The target is an SCP2 domain-containing protein from Betaproteobacteria.

Target sequence: MALPSTLDELFAGMPARLQADKAAGVVSRFHFKLSGEPGGEWTVALDKGQCQVEKGLTGEAKCVVEASGADYLAIERGELRPEVAFMQGKIKLSNLPEMMTLMQAFSRPA

Starting antibody Fv, with its heavy chain (HC) and light chain (LC) each numbered sequentially: VH: QITLKESGPTLVKPTQTLTLTCTFSGFSLSTIGVLVSWIRQPPGKALEWLASINGNDLKYNNPSLKSRLTVTKDTSKNQVVLTMTNMDPVDTATYYCARMIKKDDRFLGLDIWGQGTLVTVSS VL: DIQMTQSPSSLSTSVGDRVTITCRASQDISDNLAWYQQKPGKAPKLLIYAADHLQSGVASRFSGSGSGTDFTFTISSLQPEDVATYFCQQYSWLPFTFGQGTKLEIK

All structures and binding changes here are computed predictions, not lab measurements.

## Step 1: HC D104G and R106Y

Introduced into the starting design, HC D104G and R106Y produce no net change in predicted binding. In CDR-H3, Tyr106 removes a positive charge near target Lys62, but Gly104 loses a backbone hydrogen bond with target Val27, and HC Asp105 loses its salt bridge to that lysine. These effects may cancel, and the starting sequence remains the working design.

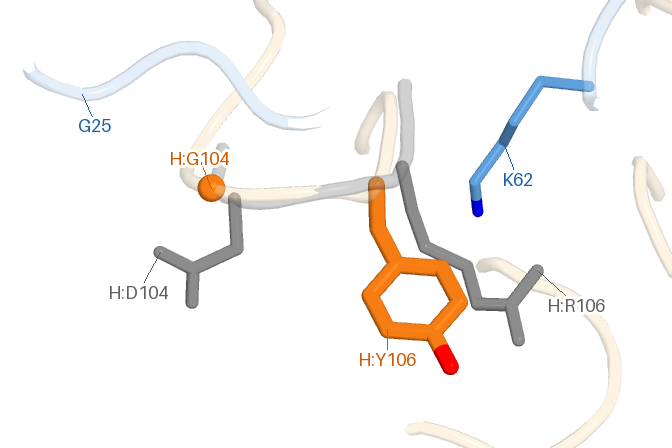
HC D104G and R106Y near target Gly25 and Lys62, with old side chains gray, new ones orange and target residues blue. Each close-up shows one of several predicted models, with close polar atoms joined by dashes; some don't hold up in repeat predictions, and the text doesn't count them.

## Step 2: HC D104I and LC L94F

With HC D104I and LC L94F, predicted affinity goes up. HC Ile104 keeps the backbone bond with target Val27 and adds hydrophobic packing against it. In CDR-L3, Phe94 rests on target Leu96, as leucine did. Either mutation could be responsible, and both are carried forward.

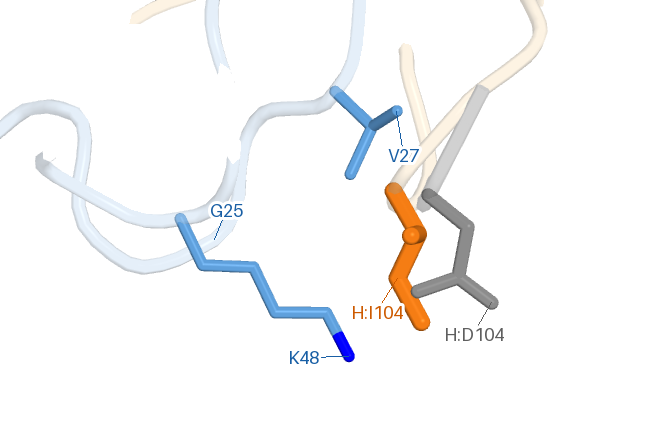
HC D104I beside target Gly25, Val27 and Lys48.

## Step 3: HC I104D and F107L

The HC I104D and F107L variant is predicted to bind far less avidly than the working design. HC Asp104 loses both the packing and the backbone bond with target Val27, while HC Leu107 still meets target Pro97 and Glu98. The lost hold on Val27 is a plausible cause, though the missing ring may matter too. Neither mutation stays.

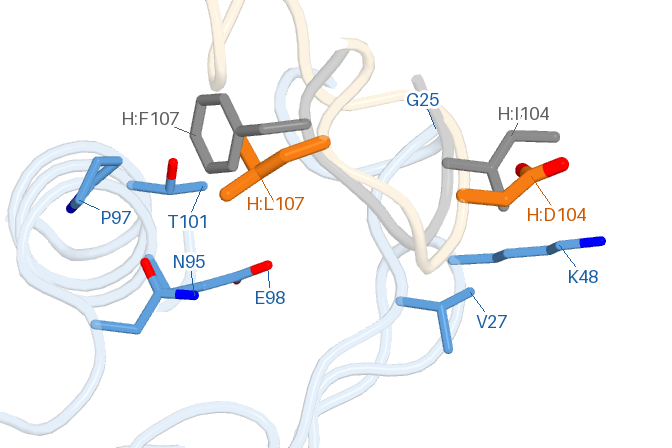
HC I104D and F107L with target Val27, Pro97 and Glu98.

## Step 4: HC L35I and K102R

HC L35I and K102R together reinforce the modelled interaction. In CDR-H1, Ile35 keeps leucine's contact with target Met100 and also reaches Pro97, perhaps because it branches closer to the backbone. HC Arg102 preserves lysine's salt bridge to target Glu98, hydrogen bond to the Val27 backbone and packing on Thr101. Although LC Asn32 loses a hydrogen bond to target Asn95, both mutations join the working design.

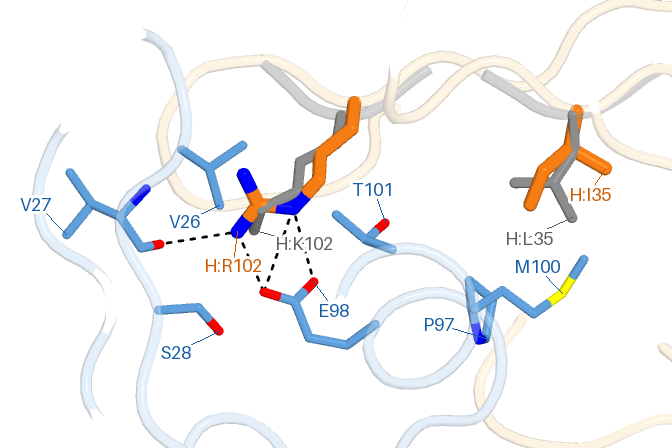
HC L35I and K102R among target Val27, Pro97, Glu98 and Met100.

## Step 5: HC I32P and N56G

The model estimates that HC I32P and N56G sharply diminish binding, so both are dropped. In CDR-H1, Ile32 lies against target Lys22, Val26, Thr101, Gln104 and Ala105, of which proline reaches only Lys22. In CDR-H2, Gly56 has no side chain to rest on target Gln104. A new salt bridge from HC Asp57 to target Arg108 apparently cannot compensate.

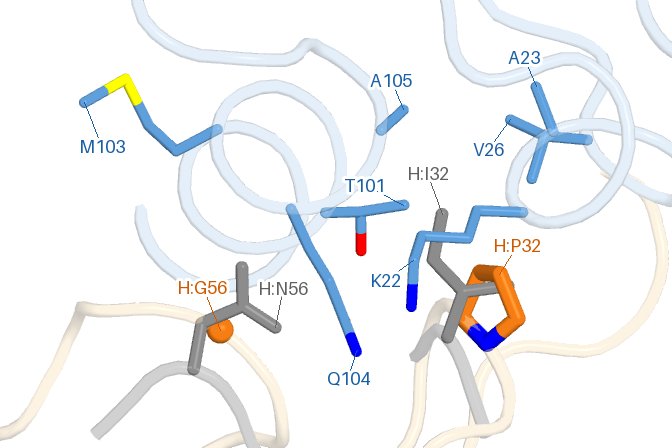
HC I32P and N56G near target Lys22, Val26, Gln104 and Ala105.

## Step 6: HC G33L and K103S

Added to the working design, HC G33L and K103S produce a large loss in predicted binding and are discarded. The HC Gly33 backbone hydrogen-bonds to target Gln104, whereas leucine loses that bond and only grazes target Val26. HC Lys103 had no steady contact to lose, which suggests that the trouble is bulk at position 33.

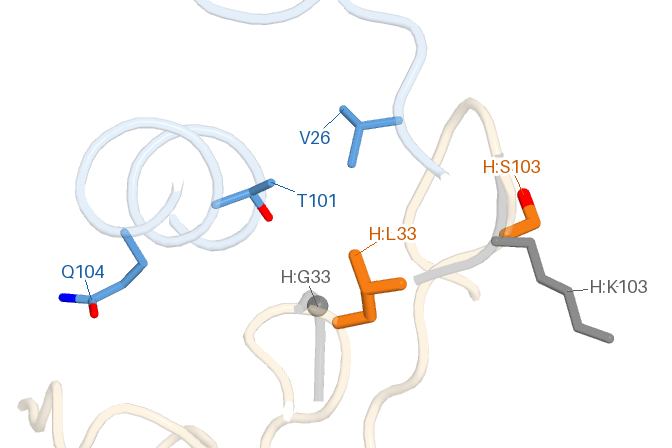
HC G33L and K103S with target Val26, Thr101 and Gln104.

## Step 7: HC R102Q and I104D

With HC R102Q and I104D, predicted affinity falls steeply. HC Gln102 hydrogen-bonds to target Glu98 and Thr101, but a neutral amide cannot replace arginine's salt bridge. Both mutated positions also lose their bonds to the target Val27 backbone, probably loosening CDR-H3. The working design keeps Arg102 and Ile104.

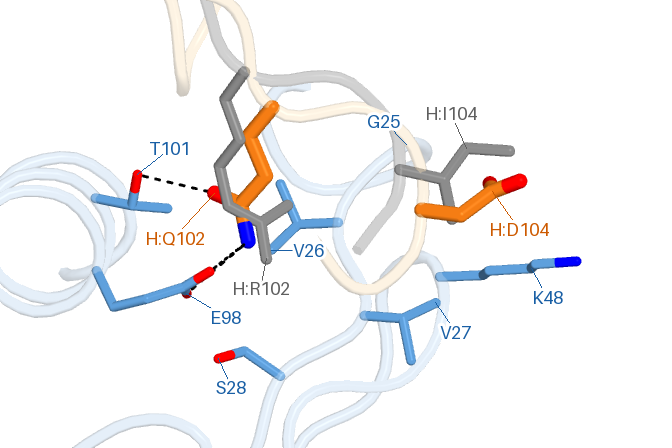
HC R102Q and I104D beside target Val27, Glu98 and Thr101.

## Step 8: HC I35V and LC Y91D

The variant carrying HC I35V and LC Y91D is expected to bind much more weakly and is set aside. It yields no reliable pose, so contacts cannot explain the result. Valine shortens a side chain that touched target Pro97 and Met100, and aspartate may put a charge near that same nonpolar proline, but both explanations are conjecture.

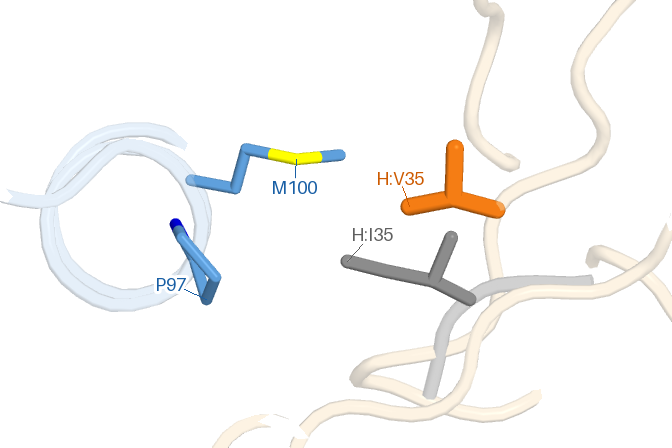
HC I35V next to target Pro97 and Met100.

## Step 9: HC N54L and R102I

By the model's estimate, HC N54L and R102I greatly diminish binding. In the working design, HC Asn54 sits against target Met100 and Gln104, while HC Arg102 pairs with target Glu98. Isoleucine cannot form that salt bridge, but the variant cannot be placed with confidence, leaving the cause uncertain. Neither mutation is kept.

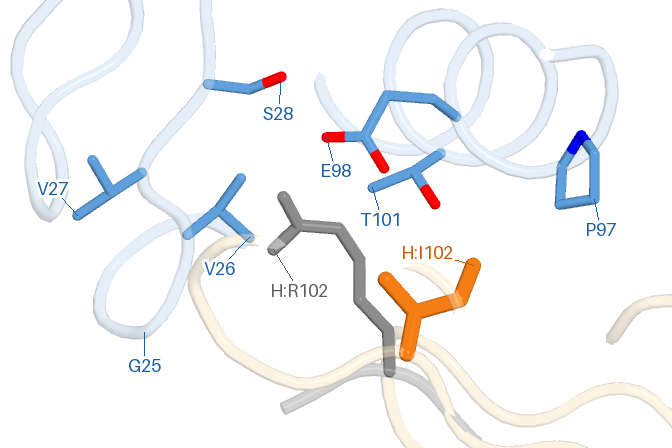
HC R102I laid onto the earlier design's pose, near target Val27, Glu98 and Thr101.

## Step 10: HC N56G and D105E

Introducing HC N56G and D105E produces no net change in predicted binding, and the working design stands. HC Glu105 keeps the backbone hydrogen bond to target Lys62 and adds contact with Val27. HC Gly56 again barely reaches target Gln104. Its being tolerated here suggests that proline was the larger problem in step 5.

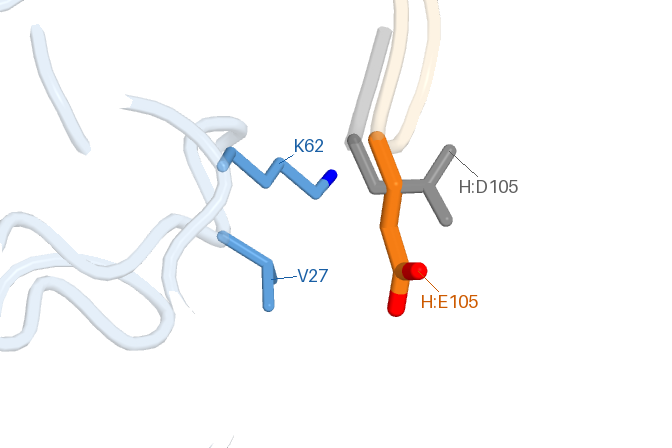
HC D105E with target Val27 and Lys62.

## Step 11: HC G33K and R106G

For HC G33K and R106G, predicted affinity is far lower, and both are rejected. HC Gly106 removes the like charge near target Lys62, but HC Lys33 loses the backbone bond to target Gln104. Two very different replacements for Gly33 now coincide with that loss, hinting that this spot has little room for a side chain.

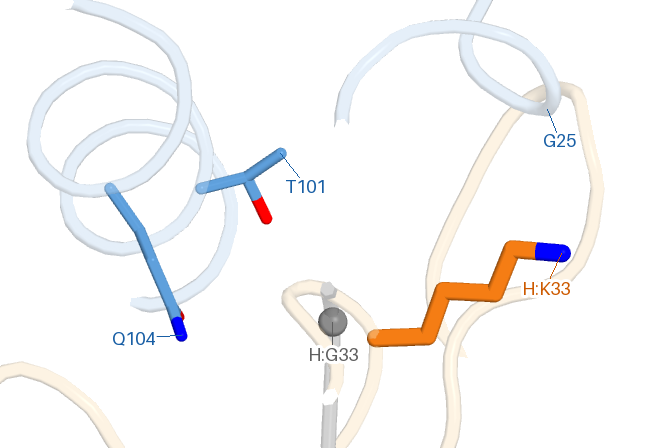
HC G33K near target Gly25, Thr101 and Gln104.

## Step 12: HC V34L and LC F94I

The HC V34L and LC F94I variant is expected to bind about as well as the working design and is not adopted. HC position 34 only brushes target Gln104 with either residue. LC Ile94 gives up phenylalanine's contact with target Phe86 but holds on to Leu96, so a ring appears optional here.

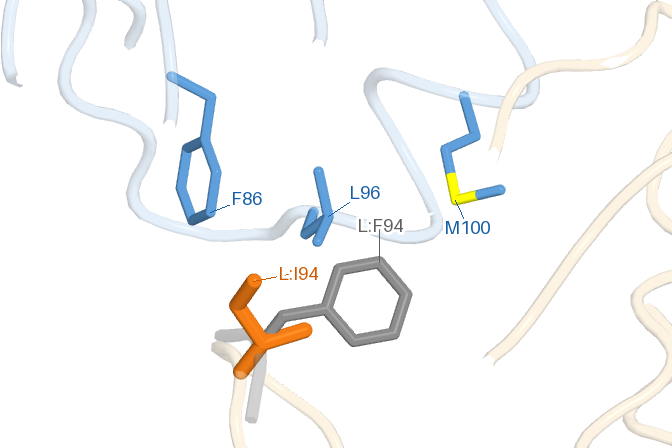
LC F94I beside target Phe86, Leu96 and Met100.

## Step 13: HC Y60F and L108A

With HC Y60F and L108A, the modelled interaction is reinforced, and both enter the working design. In CDR-H2, Phe60 loses tyrosine's contact with target Glu83 but stays on Phe86, Leu96 and Met100, an oily patch that may prefer a ring without a hydroxyl. HC position 108 makes no steady target contact before or after, though alanine could help indirectly by reshaping CDR-H3.

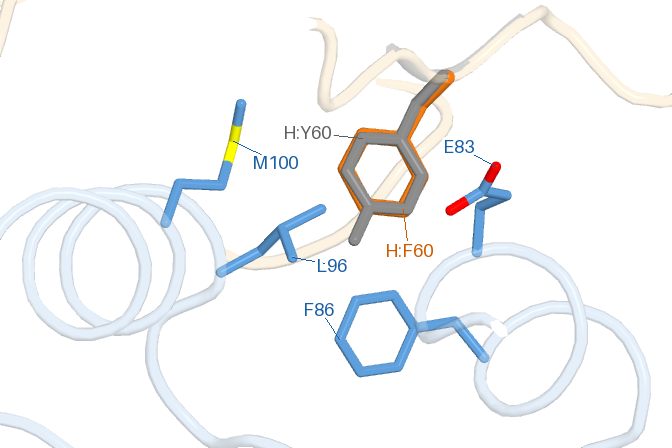
HC Y60F among target Glu83, Phe86, Leu96 and Met100.

## Step 14: HC I32F and F60N

The model estimates that HC I32F and F60N diminish binding, so neither stays. HC Phe32 remains well packed, trading target Ala23 for Val26 and Thr101. The small, polar HC Asn60 keeps only target Leu96, losing Phe86 and Met100. Uncovering that hydrophobic patch seems the likelier cause.

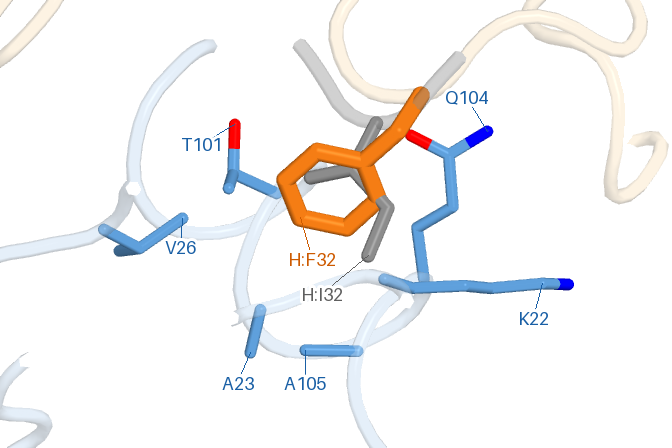
HC I32F with target Lys22, Val26, Thr101 and Gln104.

## Step 15: HC I35L and G55M

Placed in the working design, HC I35L and G55M produce a large loss in predicted binding and are dropped. HC Leu35 touches target Met100 but no longer Pro97, reversing the change seen in step 4. HC Met55 merely skims target Lys22 and Gln104, and replacing glycine may strain CDR-H2. The contacts alone do not explain so large a loss.

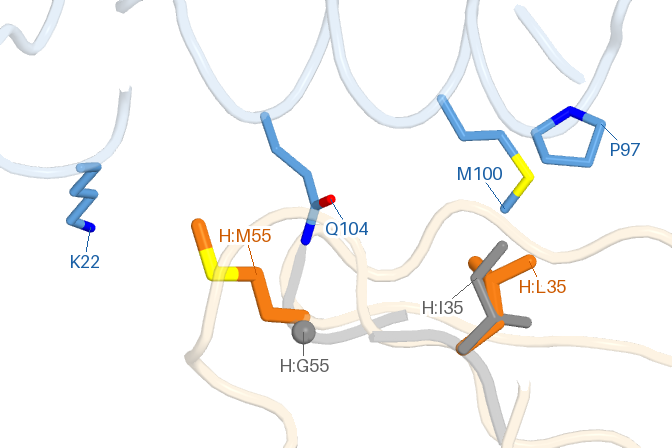
HC I35L and G55M near target Lys22, Pro97, Met100 and Gln104.

## Step 16: HC F60L and LC S92Y

With HC F60L and LC S92Y, predicted affinity is flat, leaving the working design unchanged. HC Leu60 covers the same hydrophobic residues as phenylalanine. LC Tyr92 leans on target Ser94 but loses serine's hydrogen bonds to the target backbone at Ser94 and Leu96. Several contacts with target Pro97 also vanish, perhaps offset by new hydrogen bonds from the HC to target Met103 and Gln104.

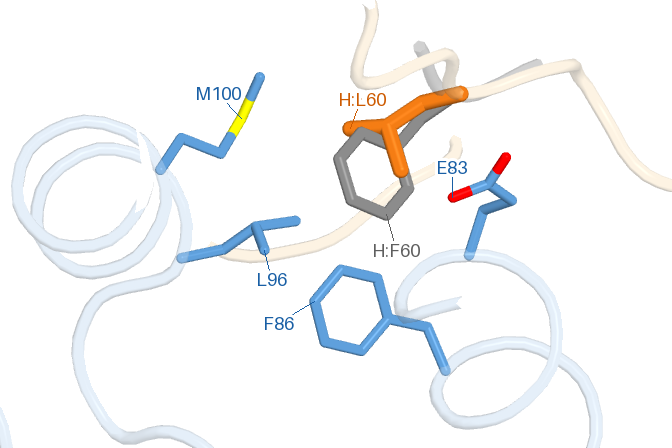
HC F60L beside target Glu83, Phe86, Leu96 and Met100.

## Step 17: HC L58V and LC F94L

The HC L58V and LC F94L variant is predicted to bind less avidly than the working design and is not kept. HC Val58 still touches target Met100 and Met103. LC Leu94 retains target Leu96 but loses Met87, and neighboring LC Trp93 slips off target Leu96. Thinner hydrophobic packing may be responsible, although step 12 cautions against blaming the lost ring alone.

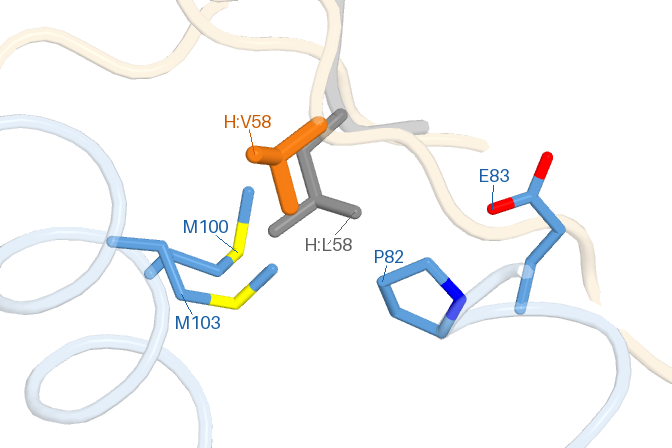
HC L58V with target Pro82, Glu83, Met100 and Met103.

## The resulting design

The best design comes from step 13 and carries HC L35I, Y60F, K102R, D104I and L108A, plus LC L94F. It is predicted to bind far better than the start, with a confidently modelled interface.

Final sequence: VH: QITLKESGPTLVKPTQTLTLTCTFSGFSLSTIGVIVSWIRQPPGKALEWLASINGNDLKFNNPSLKSRLTVTKDTSKNQVVLTMTNMDPVDTATYYCARMIRKIDRFAGLDIWGQGTLVTVSS VL: DIQMTQSPSSLSTSVGDRVTITCRASQDISDNLAWYQQKPGKAPKLLIYAADHLQSGVASRFSGSGSGTDFTFTISSLQPEDVATYFCQQYSWFPFTFGQGTKLEIK

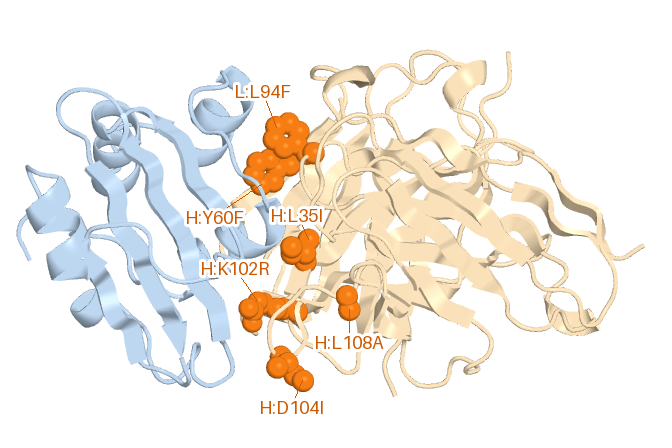
The whole final complex, with the target pale blue, the binder pale orange and side chains that differ from the start as orange spheres.

## What this target wants

The predictions favor hydrophobic cover for target Phe86, Leu96, Pro97 and Met100. That means phenylalanine or leucine at HC 60, isoleucine at HC 35 and leucine at HC 58, supported by LC Trp93 and phenylalanine or isoleucine at LC 94.

Beside that patch, they favor a long, positive side chain at HC 102, linking target Glu98 and the Val27 backbone. A substantial nonpolar residue at HC 32 and glycine at HC 33 hold the region around target Gln104. Isoleucine fares better than aspartate at HC 104, although its Val27 contact is not a steady feature of the final model.

Because mutations come in pairs, individual preferences remain inferences. Within that limit, the predictions argue against proline at HC 32, bulk at HC 33, a small polar residue at HC 60 and removing the charge at HC 102.